# Mutating a helical minibinder against a plant v-SNARE N-terminal domain

Target, a vesicle transport v-SNARE N-terminal domain-containing protein from Magnoliopsida: MEQKKQRISEIKTGLDEAEALIRKMDLEARSLQPSVKAILLAKLREYKSDLNNLKSESKRISSAKVGQAARDELLESGMADTLMVRCQYSIFSS

Starting binder, 83 residues in three helices: PESMEERERRERSLRERAEAAGQLLAAALRLLEAEGPVSPKVRRYAERVRRGGAPPAPSSVEETRAELASLLRRREELLAAAQ

Modelled complex:
Amino acid sequence: MEQKKQRISEIKTGLDEAEALIRKMDLEARSLQPSVKAILLAKLREYKSDLNNLKSESKRISSAKVGQAARDELLESGMADTLMVRCQYSIFSS
Amino acid sequence: PESMEERERRERSLRERAEAAGQLLAAALRLLEAEGPVSPKVRRYAERVRRGGAPPAPSSVEETRAELASLLRRREELLAAAQ
């Protein structure tokens, strides 16, 4: 639906801006005092991991729009909930 | 040579940007959770954010969208100040 598409776009925009901040901080961290540098680099490493996971999730949701429409029809039948749709399991497992 | 004041300003700016980046990630997480179930890796991240004392997500998607817009505007200010 149009509202979901807009929310996904907003998510992507926020993630892109977080990535830009992270990239600039990574460059600037190289000139910091050793103790401050170590703390910041550890935080940036966490942010990069979180960012990648969130970007993958956003991409999954964006590319699954067509599949979600078909999925919604199956959910109303109750079939997907009880017998589990194997496609859904492979989408959710990493 | 870099003065003590210049170093402190640079370190403060970096801390502010690290905080802004964390807030952007958390807002994006809240919007992703509103779209439906999230993957195990994203669920682990969500648990870590909540355990870290982050405020509860706003009760509506609209409030989260407004928070994200405010964070994006703040990011522009932080980038301008770093120039």

The site was a mostly helical face of the target, with a nonpolar strip that included I11, L15, A18, L21, M25, L40, Y47, L51 and L54. Around it lay charged residues, among them R7, E10, E17, E28, D50 and E57. The binder's first helix ran along the strip, its second helix and the preceding loop covered target D50 to R60, and its third helix followed target R7 to K24.

All structures and binding effects here were computed rather than measured, and may be mistaken. Each step was made on the best design so far, called the baseline, and compared with it.

## Step 1: V42->L

V42->L underperformed the baseline in silico. Binder V42, on the second helix, sat against target N53, L54 and E57, and leucine reached the same residues. A new contact between binder R65 and target Q6 appeared elsewhere. The contacts did not explain the loss, though the longer side chain may have fitted less comfortably in a space that suited valine.

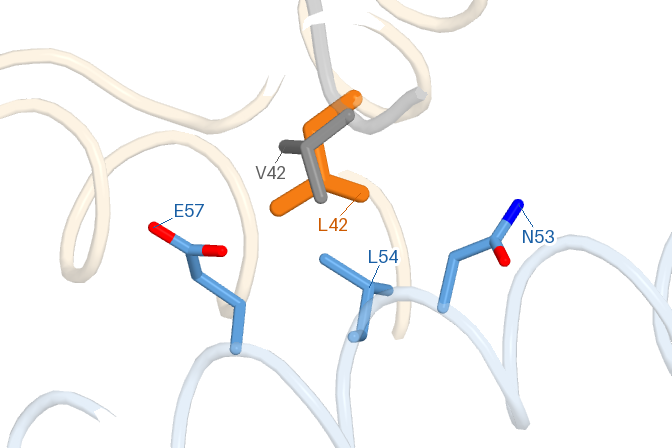
V42->L beside target N53, L54 and E57, with the old side chain in gray, the new one in orange and target residues in blue. Here and below, any dashes link polar atoms that lie close in one sampled model; the text goes by what most predictions agree on, which may be fewer bonds.

## Step 2: R65->E

The charge reversal R65->E scored below the baseline. On the third helix, binder R65 had lain against target R7 and E10 and formed a salt bridge with E10. Glutamate bridged to target R7 instead, but it also put a negative charge close to E10. Binder L31 and E35 gained packing with target R7, while binder V38 lost target E57 and binder R75 lost target L21. The new bridge probably did not make up for the repulsion and lost packing.

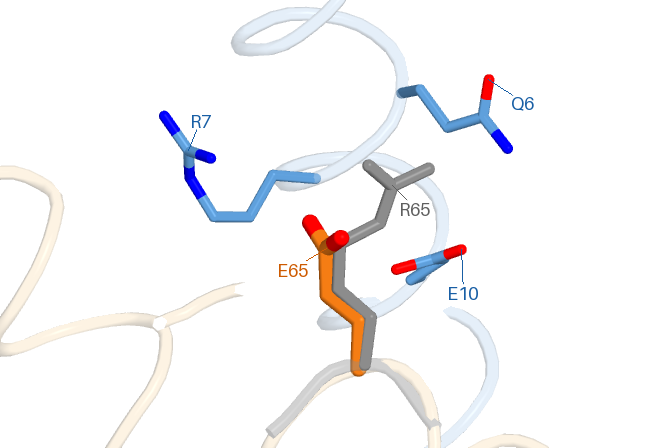
R65->E with target Q6, R7 and E10.

## Step 3: V42->Q

With V42->Q, the design underperformed in silico. Binder Q42 kept contact with target E57 but let go of N53 and L54. Elsewhere, binder E35 added contacts with target K4 and R7, and binder R75 hydrogen-bonded to the backbone of target E17. A polar amide is a poor partner for a leucine such as target L54. Taken with the leucine variant, this suggested that position 42 favored a side chain both compact and nonpolar.

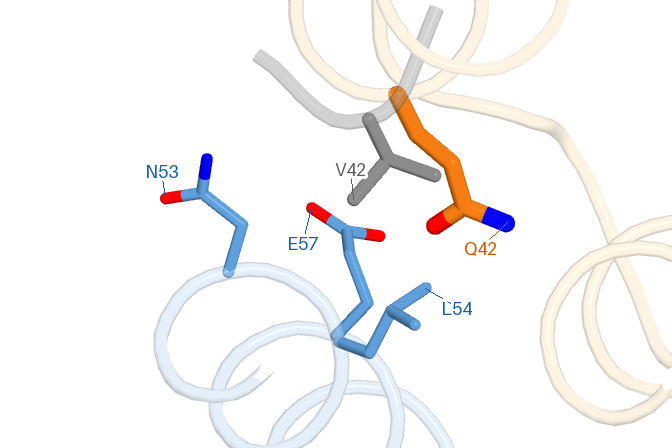
V42->Q near target N53, L54 and E57.

## Step 4: L79->I

L79->I scored about level with the baseline and was not kept. Near the end of the third helix, binder L79 had touched target L21 and K24, whereas isoleucine touched only L21. Binder R75 also gained a hydrogen bond to the backbone of target E17. Either branched hydrocarbon seemed adequate beside target L21, and the K24 contact appeared to be dispensable.

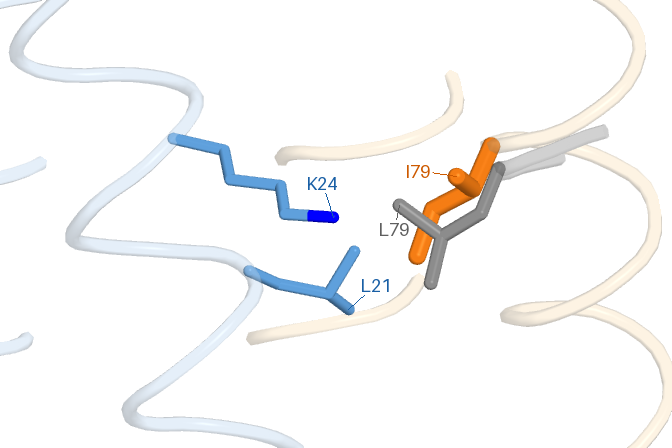
L79->I alongside target L21 and K24.

## Step 5: E19->D/L24->R

E19->D/L24->R scored far below the baseline. The variant could not be placed reliably on the target, so its contacts were unknown. Both positions were on the binder's first helix, where E19 had only grazed target Y47 and L24 had rested against target E17 and A18. Arginine might have paired with E17, but it also brought a long, charged group to the nonpolar strip. Aspartate, meanwhile, supports a helix less well than glutamate. Either mutation could have contributed.

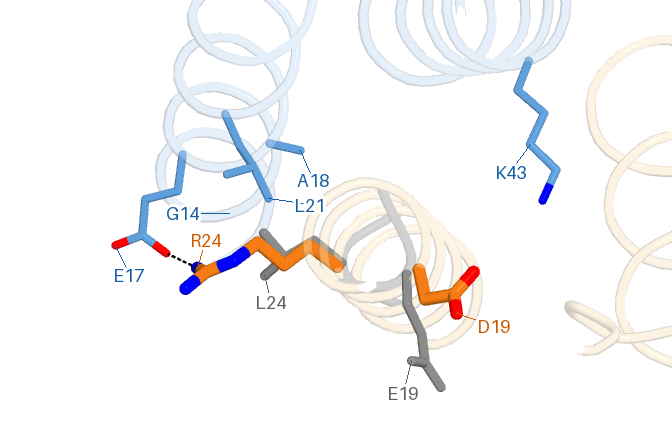
E19->D/L24->R with target G14, E17, A18, L21 and K43.

## Step 6: R10->P/P37->A

The pair R10->P/P37->A underperformed by a wide margin in silico. No dependable binding arrangement emerged. Binder R10 had hydrogen-bonded to target S31 from the first helix, and binder P37, in the loop, had made a backbone hydrogen bond to target R60. Proline at position 10 removed a hydrogen-bonding side chain and may have kinked the helix, while alanine at 37 may have loosened the loop. Their effects could not be separated.

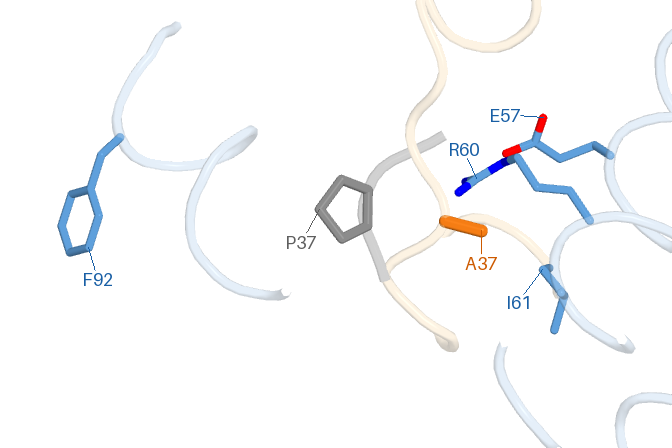
The P37->A mutation of this pair, with target E57, R60, I61 and F92.

## Step 7: R7->E/L32->Y

R7->E/L32->Y fell far below the baseline in silico. The model left its position on the target uncertain. Binder R7 had touched target Q33 at one end of the site. Binder L32, late in the first helix, had nestled among target I11, L54, E57 and S58. A bulky ring with a hydroxyl could plausibly have crowded that space, but the charge reversal at binder position 7 could also have done harm.

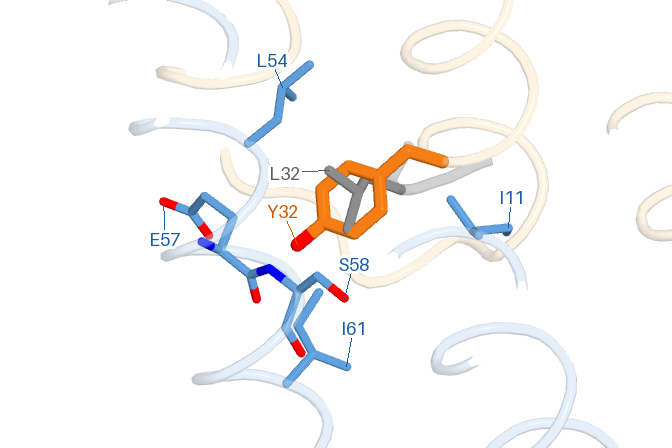
The L32->Y mutation of this pair, among target I11, L54, E57, S58 and I61.

## Step 8: E35->I

E35->I scored below the baseline. At the end of the first helix, binder E35 had touched target K4 and formed a salt bridge with target R7. Isoleucine lay against target K4, R7 and I8 but could not pair with a charge, and binder L68 lost its contact with target E10. This basic corner of the target apparently favored an acidic partner over extra nonpolar surface.

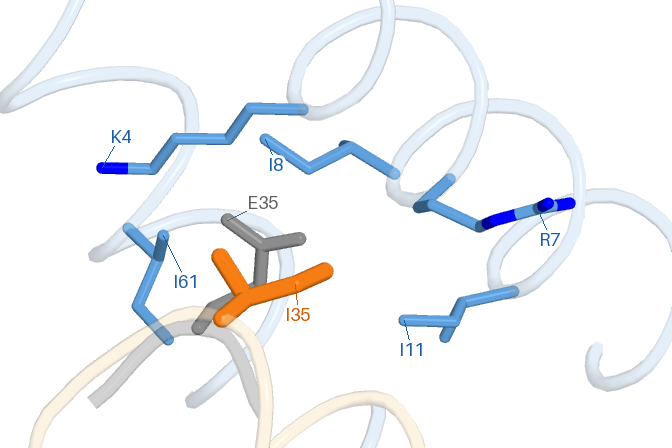
E35->I with target K4, R7, I8, I11 and I61.

## Step 9: R75->K

R75->K outperformed the baseline by a large margin in silico and was carried forward. On the third helix, binder R75 had lain against target E17 and L21 with a salt bridge to E17, and lysine preserved all of this. The only new feature was that binder E76 came near target E17, a like-charge pairing that would not be expected to help. The contacts therefore did not account for the gain. Lysine's slimmer tip may simply have fitted better.

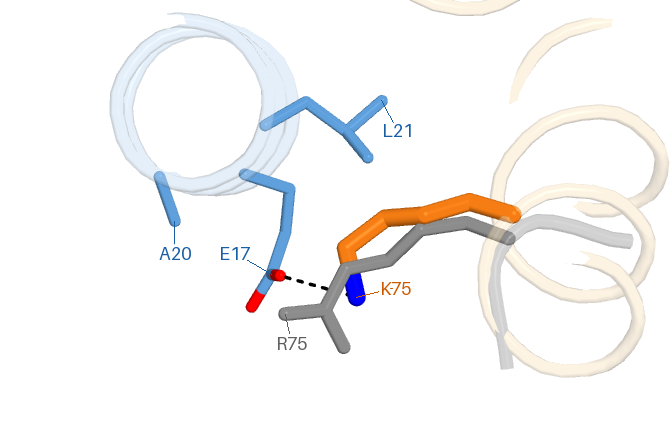
R75->K beside target E17, A20 and L21.

## Step 10: Y45->F

Made on the new K75 baseline, Y45->F underperformed in silico. Binder Y45, on the second helix, lay against target D50 and L54, and phenylalanine did the same. Binder E76 also moved away from target E17, which should if anything have been favorable. No lost contact explained the result, but the tyrosine hydroxyl may have suited the polar, partly exposed surroundings of D50 better than a bare ring.

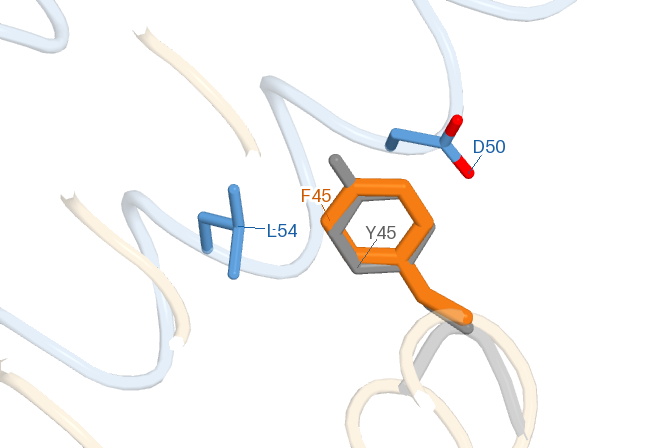
Y45->F next to target D50 and L54.

## Step 11: L14->F/L68->P

L14->F/L68->P scored well below the baseline, a large loss. On the first helix, binder L14 had sat among target M25, E28, L32 and L40. Phenylalanine kept this nonpolar cluster but exchanged E28 for A29, and binder R17 gained a contact with target K24.

On the third helix, P68 no longer held the contact that binder L68 had made with target E10. Binder R65 lost both its salt bridge to E10 and its packing with target R7, and binder V38 lost target E57. A proline distorting the third helix would fit the nearby losses, although the larger ring at 14 could have shared the blame.

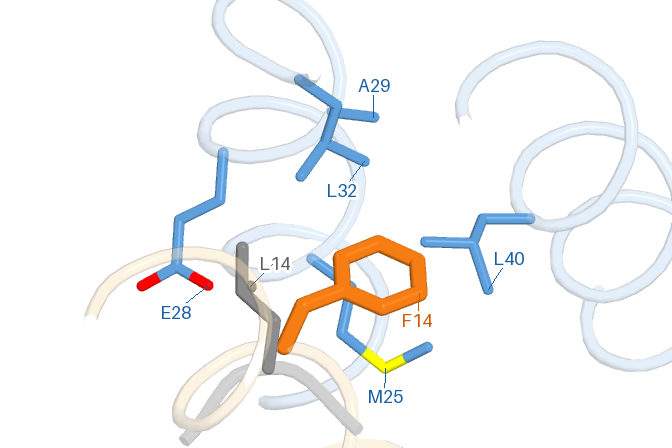
The L14->F mutation of this pair, among target M25, E28, A29, L32 and L40.

## Step 12: E63->I

E63->I underperformed the baseline in silico. Neither side chain at this third-helix position made a lasting contact with the target, and the only change across the interface was that binder E76 drew away from target E17. The cause was unclear from the contacts. It may have lain within the binder, since isoleucine removed a charge and put a beta-branched side chain into a helix.

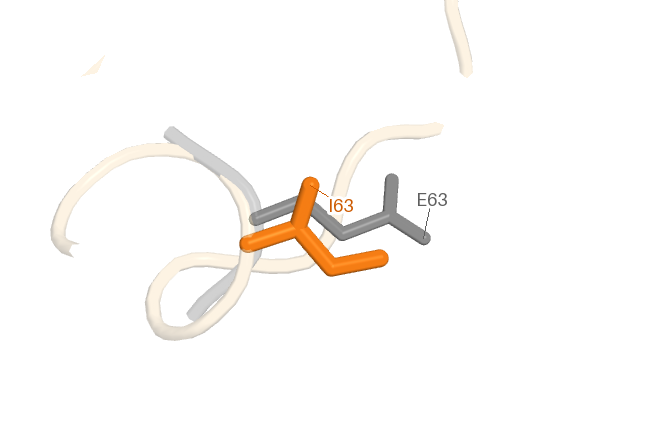
E63->I, with no target residue near enough to be drawn.

## Step 13: E11->D/E19->L

The design carrying E11->D/E19->L scored below the baseline. Binder E11, early in the first helix, had rested against target V36, while the shorter aspartate only brushed target L32. Nearby, binder R7 lost its contact with target Q33. Leucine at 19 remained as marginal to target Y47 as glutamate had been. The visible losses suggested looser packing at the start of the helix, but neither mutation was tested alone.

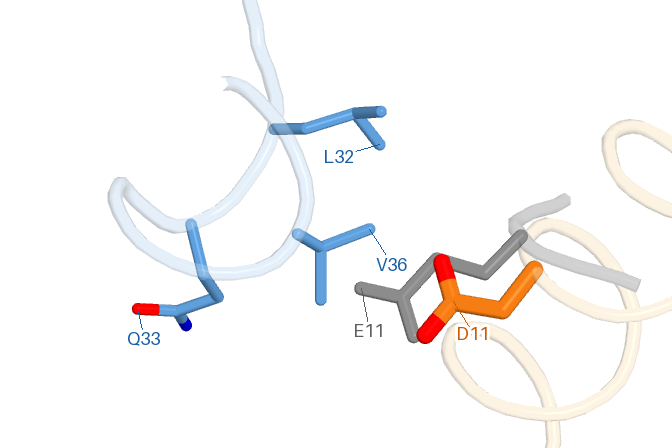
The E11->D mutation of this pair, near target L32, Q33 and V36.

## Step 14: A21->L/L24->I

A21->L/L24->I outperformed the baseline in silico, and both mutations were carried forward with K75. In the middle of the first helix, binder A21 had touched target L21 and Y47. Leucine kept these and extended to target A18 and I22. One turn along, binder L24 had rested on target E17 and A18, whereas isoleucine only skimmed G14 and A18.

The neighbors adjusted too: binder L72 gained target G14, binder L25 lost target A18, and binder L68 lost target E10. Fuller filling of the nonpolar strip by binder L21 was a plausible source of the gain, but I24 may have helped by making room, so the credit belonged to the pair.

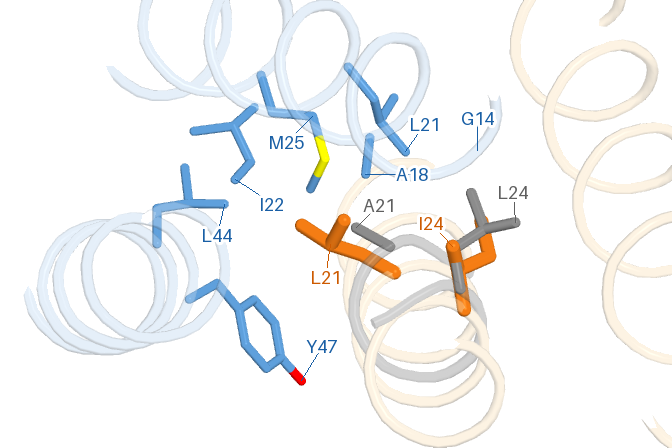
A21->L/L24->I with target G14, A18, L21, I22, M25, L44 and Y47.

## Step 15: Y45->F/E63->I

Against the updated baseline, Y45->F/E63->I underperformed in silico. Binder F45 again matched tyrosine's contacts with target D50 and L54, and position 63 again stayed clear of the target. The contacts offered no explanation, but the result agreed with the earlier steps in which each mutation had lost on its own.

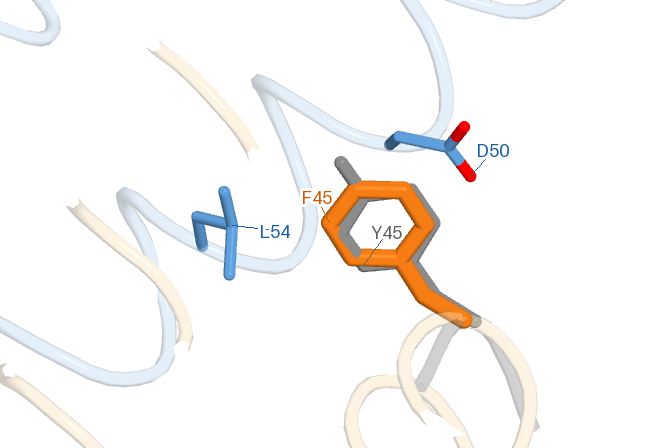
The Y45->F mutation of this pair, beside target D50 and L54.

## Step 16: L31->M/L32->P

L31->M/L32->P scored far below the baseline. The prediction did not settle on a trustworthy complex. Binder L31 had lain against target I11, and binder L32 against target I11, L54, E57 and S58. Methionine preserved nonpolar character, whereas proline shortened a well-embedded side chain and could have broken the helix. Both variants that replaced L32 had fared very poorly, which hinted at its importance, though each carried a second mutation.

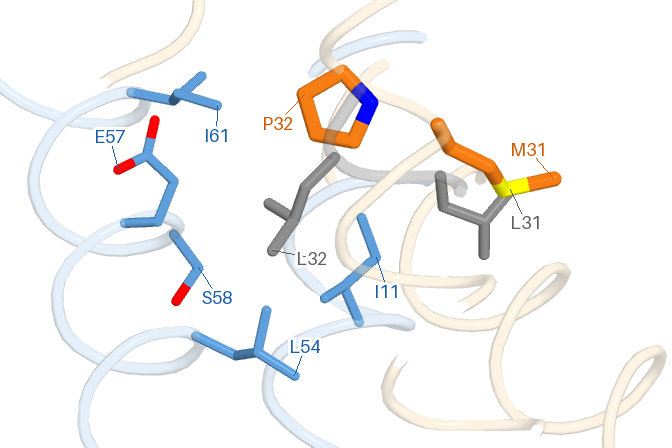
L31->M/L32->P laid onto the earlier design's pose, with target I11, L54, E57, S58 and I61.

## Step 17: S39->T

S39->T scored about the same as the baseline and was not adopted. In the loop before the second helix, binder S39 hydrogen-bonded to target E57 through both its backbone and its side chain. Threonine kept these bonds and added packing against target E57 and R60. The shared hydroxyl seemed sufficient, with no clear benefit from the extra methyl group.

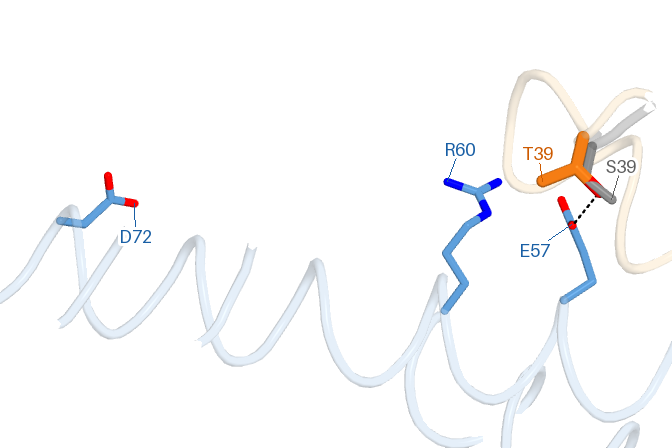
S39->T with target E57, R60 and D72.

## The final design

The best design was the one from step 14, carrying A21->L/L24->I/R75->K. It scored far above the starting binder in silico, and its interface was predicted with confidence.

Final binder: PESMEERERRERSLRERAEALGQILAAALRLLEAEGPVSPKVRRYAERVRRGGAPPAPSSVEETRAELASLLRRKEELLAAAQ

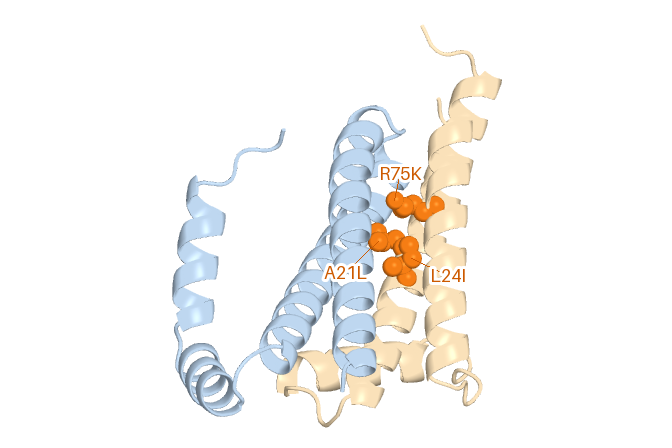
The whole final complex, with the target in pale blue, the binder in pale orange and the side chains that differ from the start as orange spheres.

## What this target wants from a binder

The predictions favored a continuous run of aliphatic side chains along the binder's first helix. Binder L14 met target M25, L32 and L40, binder L21 and L25 flanked target Y47, and binder L31 and L32 covered target I11, with L32 also reaching L54. Leucine at 21 together with isoleucine at 24 was preferred to the original pair. On the second helix, compact V42 and hydroxyl-bearing Y45 were the favored partners around target L54.

At the rim, the predictions favored complementary charges: binder E35 facing target R7, binder R65 facing target E10, and lysine rather than arginine at 75 facing target E17. Binder R17 and R48 also paired with acidic target residues, although they were never varied. Serine or threonine at 39 served target E57 about equally, as did leucine or isoleucine at 79 beside target L21.

The computed results argued against longer or polar side chains at 42, losing the hydroxyl at 45, removing or reversing the rim charges at 35 and 65, and isoleucine at 63, even though that position lay away from the target. Prolines within helices, large rings at 14 or 32 and arginine at 24 all appeared in designs with much poorer predicted binding, but always alongside another mutation, so those warnings were less certain.